Reshaping a minibinder against an Actinomycetes PH domain-containing protein

The surface this binder covers is largely helical, with a short loop and a mixture of exposed hydrophobic, polar and charged side chains. It belongs to a PH domain-containing protein from Actinomycetes, and the sequence here may be just one domain of it.

Target: MADIPEEAIDNWISAVANLHDYATRDPADARAADEAVAMLWSGYGYQDAPMQVLRMFCQAIEAGYATALRDVREGRYDAEIQTWRPDLGTF

Starting minibinder, 77 residues: SSELEERKEETIQFANYHLGFYIIRSGNPEIQKLLEELMPVIKELEDNIATTTEEELDEIERRIEEIVEELEERAAQ

Backbone model:
């Protein structure tokens, strides 16, 4: 199995950071995502890894969380949400 | 004691909470340095949790609280 080039790893880190910047551009979404990751890390956190790897994982989690908040707020998936989770009601 | 063991777990949870909260800001050199100080403290406590004494835990808690206070100050700039 071929080794992964160091440049590819740096490119992945940059790509995730850019994705995170976009996803958390609304300050309220960013704050909510920070708190969600903090709560997750309090129970299941891992700290025996390079800091840049931990940051990249947490950035990816925040990006997904913040994007979900924006999608709900904008009604992007209202019809799908009614199918997936009818117990949440209408937005 | 059962009380001491609960304090150990709460200390780890408190420290990991703040690690998770601030890690995305670790591109800031001041934050990075503070997290580099925090991470080994958590690992050492986890690795030695069975033998950590109350006095050792008191010192670990003080160190974690100092780091967290500095993290909050730098983030509030």
């Amino acid at each position: 199995m071929a080794d992964i080039p160091e440049e590819a790893i740096d490119n992945w880190i940059s790509a995730v950071a850019n994705l995170h910047d976009y996803a958390t551009r609304d300050p309220a979404d960013a704050r909510a995502a920070d708190e969600a990751v903090a709560m997750l890390w309090s129970g299941y956190g891992y700290q025996d890894a390079p800091m840049q790897v931990l940051r990249m994982f947490c950035q990816a989690i925040e990006a997904g969380y913040a994007t979900a908040l924006r999608d709900v707020r904008e009604g992007r998936y209202d019809a799908e949400i009614q199918t997936w989770r009818p117990d949440l009601g209408t937005f | 004691s059962s009380e001491l063991e609960e304090r150990k777990e709460e200390t780890i949870q408190f420290a990991n909470y703040h690690l998770g909260f601030y890690i995305i800001r670790s591109g800031n050199p001041e934050i990075q340095k503070l997290l580099e100080e925090l991470m080994p403290v958590i690992k050492e406590l986890e690795d030695n949790i069975a033998t950590t004494t109350e006095e050792e835990l008191d010192e670990i808690e003080r160190r974690i609280e100092e780091i967290v206070e500095e993290l909050e100050e730098r983030a509030a700039q």

The binder's first helix lies across target A38, W41 and S42, the following loop reaches target R55, C58 and Q59, and the second helix meets target Q47, D48 and M51. All structures and outcomes here are computed, and none is confirmed by experiment. Each variant adds binder mutations to the best design so far, called the current lead.

Problem: Is the L19->Q/K43->N variant predicted to be a poorer binder than the starting design?

Solution: No, it is predicted to be about equivalent, and the starting design stays. Binder Q19 adds hydrogen bonds to target W41 and Q47, while N43 gives up the salt bridge to target D48. The gains and losses may cancel.

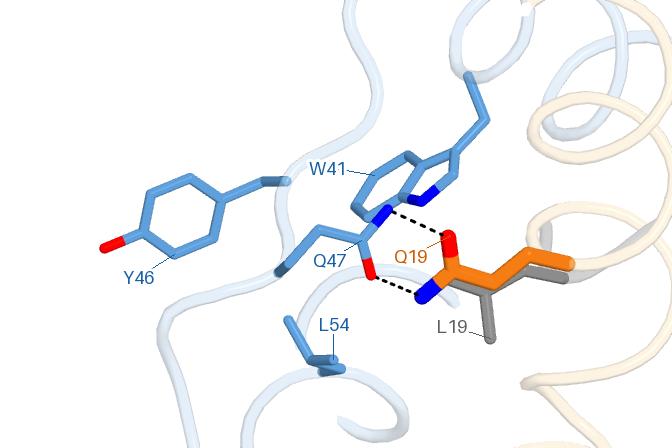
Binder L19->Q, with the old side chain gray, the new one orange, and target W41, Y46, Q47 and L54 blue. Dashes in these pictures mark polar contacts in a single prediction; the description keeps to bonds found in a majority of the models.

Problem: Is I23->E/I24->L predicted to improve on the current lead?

Solution: No, it is a large step backward, with no reliable placement on the target. Binder I23 had rested against target M51, L54, R55 and C58. A charge may be costly on this largely hydrophobic patch, though L24 could also contribute.

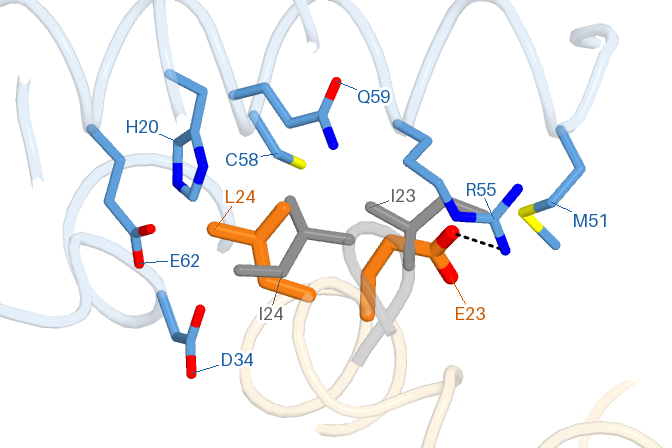
Binder I23->E/I24->L among target H20, M51, R55, C58 and Q59.

Problem: Could Q13->F/Q32->I give the binder a tighter predicted hold?

Solution: No, the modelled hold is far looser, and the binding position becomes uncertain. Binder Q13 had touched target S42, and Q32 target M51. These contacts do not explain why the hydrophobic replacements fare so badly.

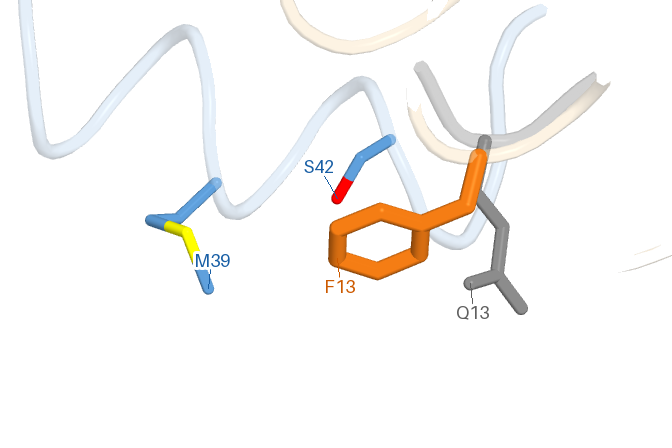
Binder Q13->F beside target M39 and S42.

Problem: Is L19->F/S26->A expected to make a poorer binder than the current lead?

Solution: No, it is a better predicted binder and becomes the current lead. Binder F19 keeps target W41 and reaches target L54, while A26 loses the serine's hydrogen bond to target R55. The aromatic ring plausibly fills the hydrophobic space more fully, although the two mutations are not tested separately.

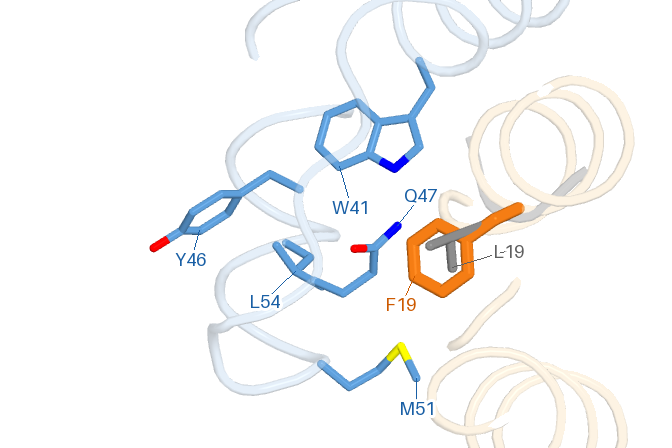
Binder L19->F beside target W41, Q47, M51 and L54.

Problem: Would you expect Y17->N/I23->F/L35->T/I42->T to be an improvement?

Solution: No, the prediction is much worse and gives no dependable complex. Binder Y17 had covered target A38, M39 and S42, while I23 and L35 shared target M51. Smaller polar residues may remove packing, and F23 may crowd the site.

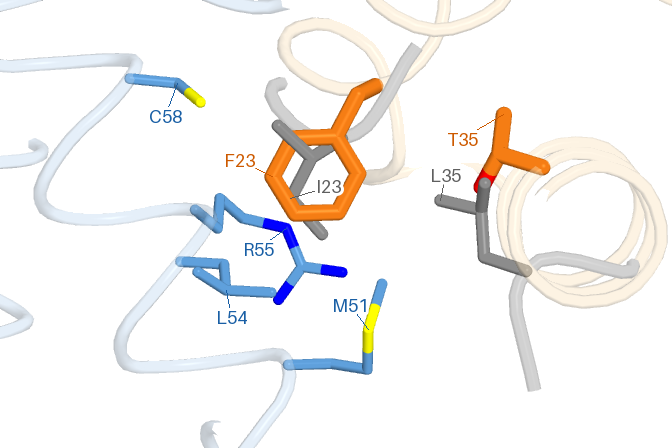
Binder I23->F/L35->T near target M51, L54, R55 and C58.

Problem: Could I24->N/E46->L tighten the modelled hold on the target?

Solution: No, the predicted hold is looser. Binder N24 forms hydrogen bonds to target Q59 and E62 but loses the backbone bond to target R55, and L46 makes no lasting contact. New hydrogen bonds may not repay the cost of stripping water from an amide.

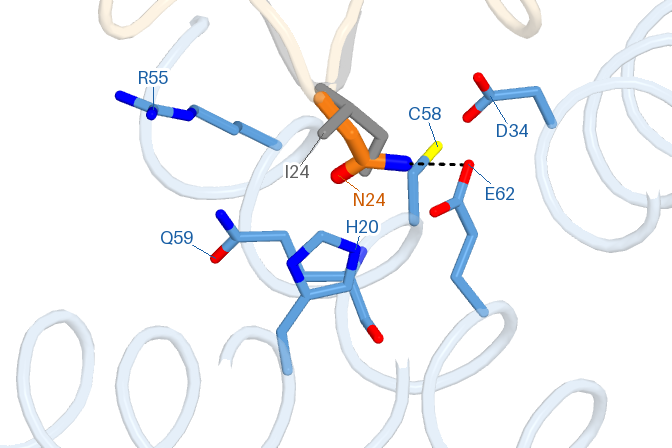
Binder I24->N among target H20, R55, C58, Q59 and E62.

Problem: Is Q13->M/F21->Y/I24->L/G27->N a poorer predicted binder than the current lead?

Solution: Yes, it is predicted to be far poorer. Binder Y21 loses the phenylalanine's contacts with target R31 and E35, but L24 keeps its neighbours, and M13 and N27 lean more on target S42 and R55, respectively. Such modest shifts leave the size of the drop unexplained.

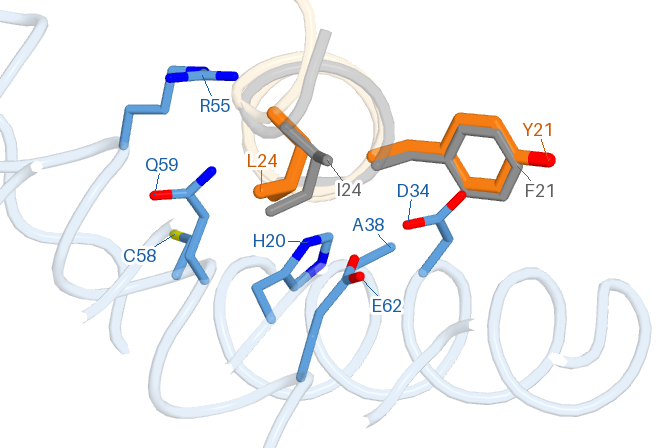
Binder F21->Y/I24->L with target D34, A38, C58, Q59 and E62.

Problem: Is I24->L/E36->S predicted to be an improvement?

Solution: No, it is a major setback. Binder L24 exchanges target H20 for V37 and loses its backbone bond to target R55, while the short S36 only grazes target M51. Every variant with L24 has fared badly, suggesting that leucine's shape suits this loop poorly, though it never appears alone.

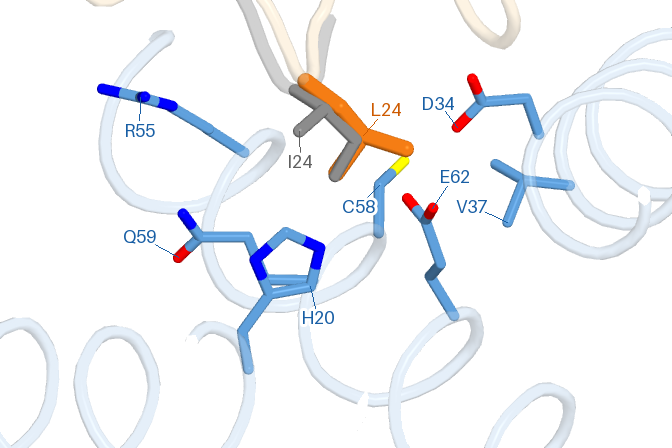
Binder I24->L among target H20, V37, R55, C58 and E62.

Problem: Could N16->D/Y17->L/I24->V/I42->A give a tighter computed hold?

Solution: No, the computed hold loosens. Binder D16 loses a hydrogen bond to target Q47, and L17 no longer reaches target M39. V24 preserves the isoleucine's contacts and I42 had little contact to lose, so the first helix is the likelier source.

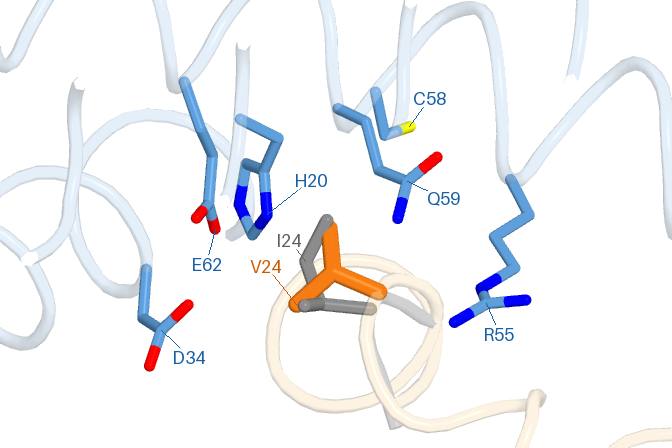
Binder I24->V near target H20, R55, C58, Q59 and E62.

Problem: Is L35->A/E46->M expected to bind more poorly than the current lead?

Solution: Yes, far more poorly in the prediction, which settles on no clear arrangement. Binder L35 had pressed against target M51, whereas E46 only skimmed target Q47. Losing the leucine's hydrophobic bulk is a plausible cause.

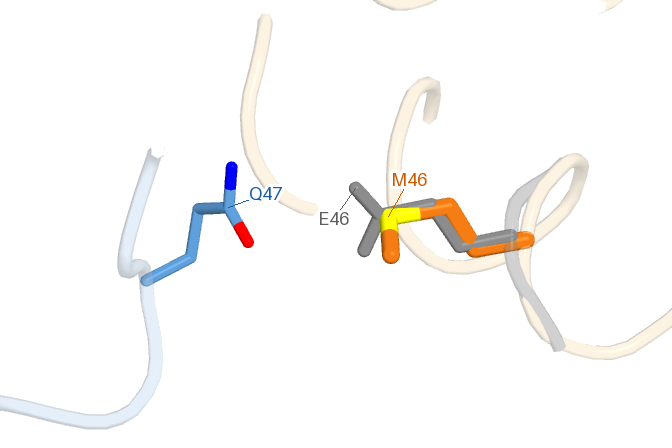
Binder E46->M beside target Q47, with the variant laid onto the earlier design's pose.

Problem: Does the prediction make Q13->K/F19->L/I24->V/E44->S an improvement?

Solution: No, it is roughly equal, so the current lead stays. Binder L19 loses target L54, but I23 picks it up, and K13 rests against target S42. V24 retains the existing contacts and S44 stays off the interface. The added packing may offset the missing ring.

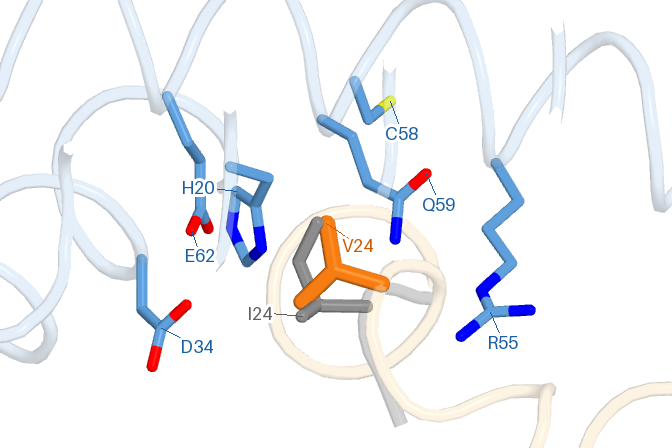
Binder I24->V with target H20, D34, C58, Q59 and E62.

Problem: Could Q13->W/F21->Y/I24->V/I42->P strengthen the predicted hold?

Solution: No, the predicted hold stays similar, and the mutations are not kept. Binder W13 gains target M39 and a hydrogen bond to target S42, and V24 adds a backbone bond to target Q59. Against that, binder N16 loses target W41, Y21 loses target R31, and proline may strain the second helix.

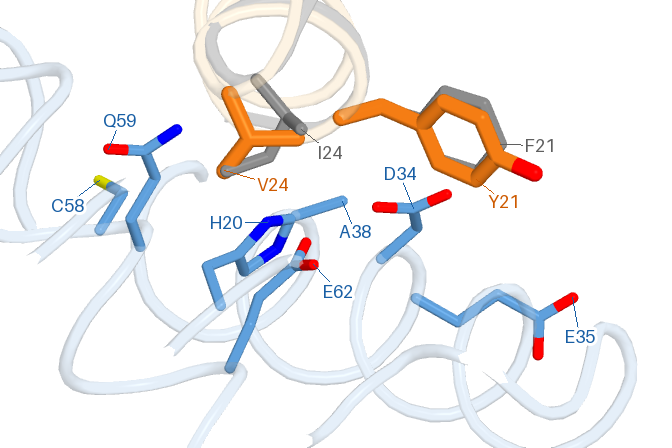
Binder F21->Y/I24->V with target D34, E35, A38, C58 and Q59.

Problem: Is I23->H/Q32->M/L35->F/E36->A modelled as a poorer binder?

Solution: Yes, it is modelled as much poorer, with no trustworthy fit. All four binder positions had bordered target M51, though Q32 only lightly. Rigid rings at 23 and 35 may fit around that methionine less well than branched aliphatic chains.

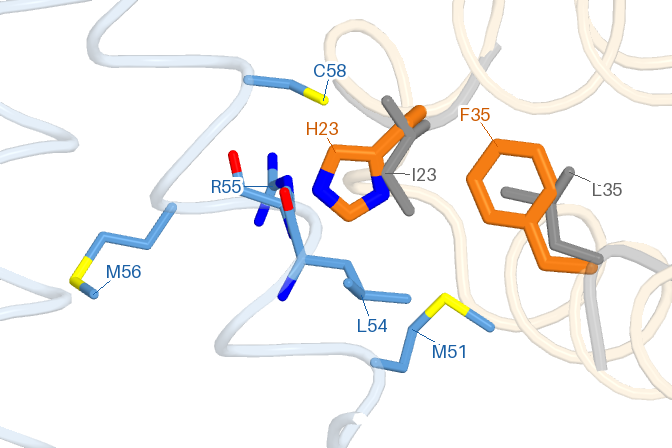
Binder I23->H/L35->F, overlaid on the earlier design's pose, near target M51, L54, R55 and C58.

Problem: Is I24->A/Q32->A/M39->Q/D58->E predicted to improve on the current lead?

Solution: Yes, it is an improvement, and all four mutations carry forward. Binder A24 sheds the isoleucine's packing and bonds through its backbone to target Q59, while I23 gains target L54. Binder Q39 hydrogen-bonds to both the backbone and side chain of target Q47. A32 and E58 make little or no contact, so a resettled loop and the new amide are the likelier contributors.

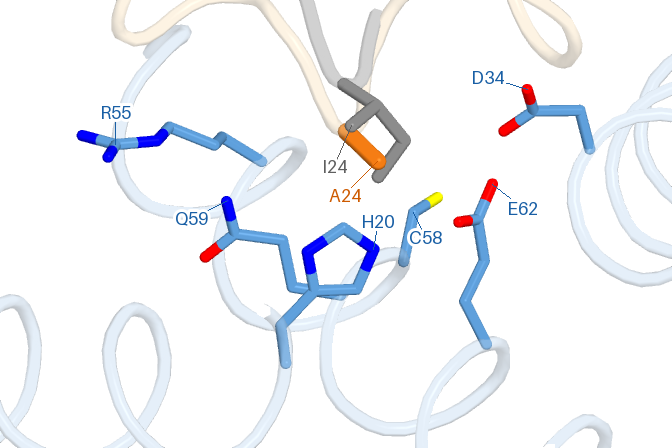
Binder I24->A among target H20, R55, C58, Q59 and E62.

Problem: Could Q13->K/F21->L/P40->A/E44->G give a tighter modelled hold?

Solution: Yes, the modelled hold is tighter, and this becomes the current lead. Binder L21 keeps target D34 and A38 but leaves target R31 and E35, and binder Y17 now hydrogen-bonds to that glutamate. K13 hardly meets the target, and A40 and G44 lie off the interface. Removing proline may steady the helix, but no single mutation can be credited.

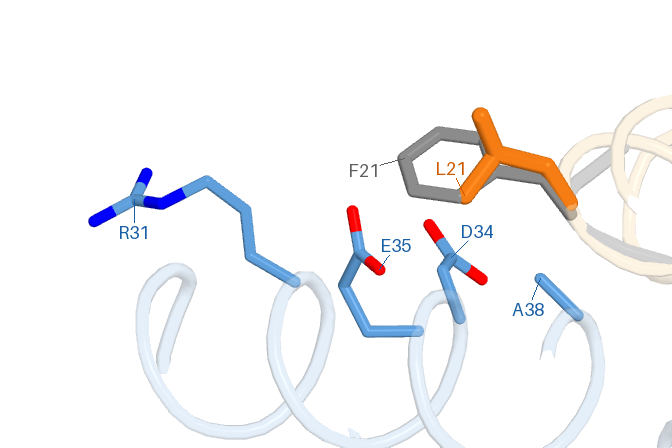
Binder F21->L beside target R31, D34, E35 and A38.

Problem: Is F19->L/A24->T/R25->K/E69->R a poorer predicted binder than the current lead?

Solution: Yes, it is predicted to be poorer. Binder F19 had spanned target W41, Q47, M51 and L54, whereas L19 reaches only the tryptophan. Binder Q39 also loses a hydrogen bond to target Q47. K25 retains the salt bridge to target D34, T24 adds packing and R69 is off the interface, so the losses at 19 and 39 may dominate.

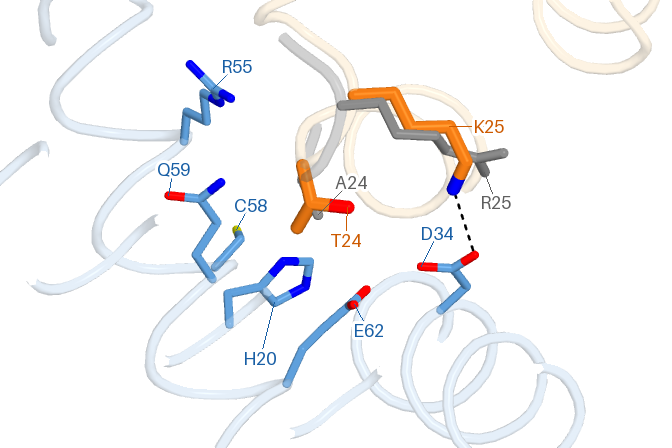
Binder A24->T/R25->K near target D34, C58, Q59 and E62.

Problem: Would you expect F19->L/L21->K/A24->I/E58->D to improve on the current lead?

Solution: No, it is predicted to fall far behind. Binder L19 again keeps only target W41, and K21 scarcely reaches target D34 and A38, despite the aspartate's opposite charge. I24 recovers its old contacts, apparently without compensating, and binder D58 remains away from the target.

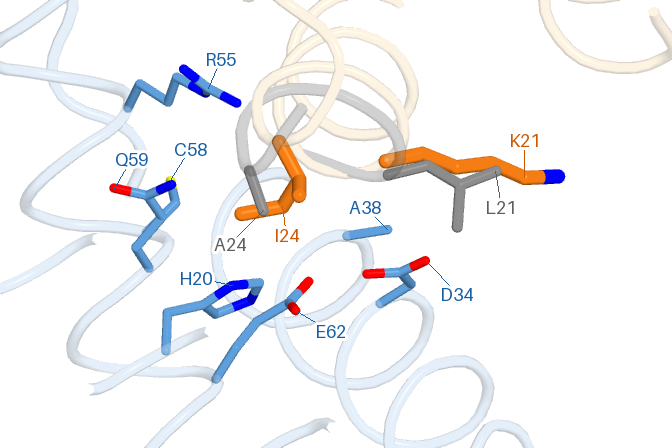
Binder L21->K/A24->I with target D34, A38, R55, C58 and Q59.

Problem: Could F19->I/A26->R tighten the predicted hold?

Solution: No, the predicted hold is far looser, and the binder has no convincing placement. Isoleucine may not fill the ring's space. Binder A26 had bonded through its backbone to target Q52 and nestled against target R55, where another arginine could bring crowding and repulsion.

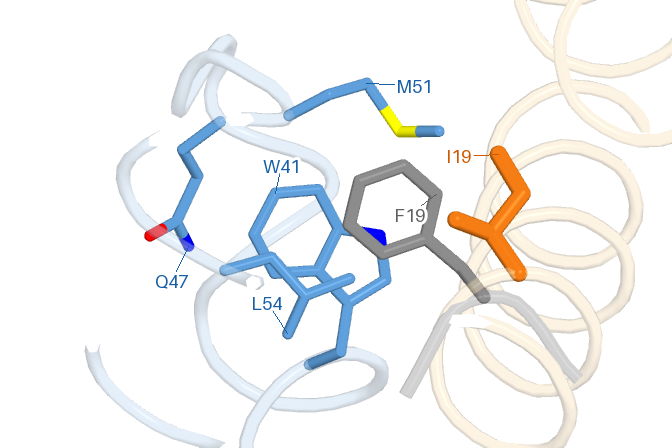
Binder F19->I beside target W41, Q47, M51 and L54.

The best design overall is the lead produced by Q13->K/F21->L/P40->A/E44->G, which also inherits L19->F/S26->A and I24->A/Q32->A/M39->Q/D58->E. It is predicted to be far better than the start, with a confidently modelled interface.

Final design: SSELEERKEETIKFANYHFGLYIARAGNPEIAKLLEELQAVIKGLEDNIATTTEEELEEIERRIEEIVEELEERAAQ

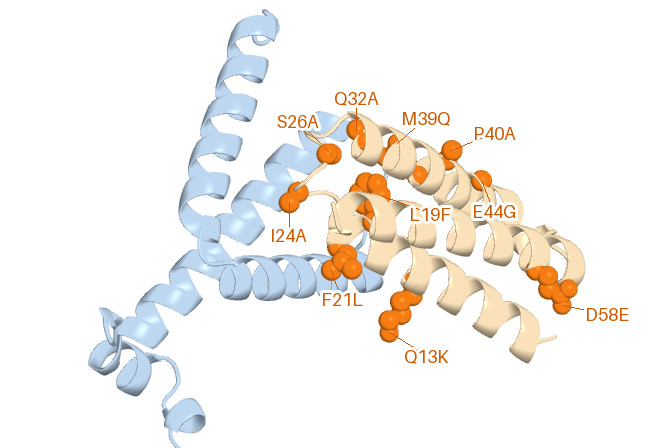
The final complex, with the target pale blue, the binder pale orange, and side chains that differ from the start as orange spheres.

For this target, the predictions favor a hydrophobic centre: an aromatic F19 against target W41 and L54, an aliphatic I23 against target M51, L54 and C58, and L35 beside target M51. Around it they favor polar partners, with binder N16 and Q39 offering amides to target Q47, Y17 bonding to target E35, and R25 and K43 pairing with target D34 and D48, respectively. The best design also has leucine at binder position 21 and alanines at 24 and 26, where the backbone supplies the hydrogen bonds.

The predictions disfavor variants that replace binder I23 or L35, put leucine at 24, or bring positive charge to 21 or 26. Extra contacts alone do not ensure a gain. Because every variant combines mutations, these preferences remain inferences, firmest where the same pattern recurs.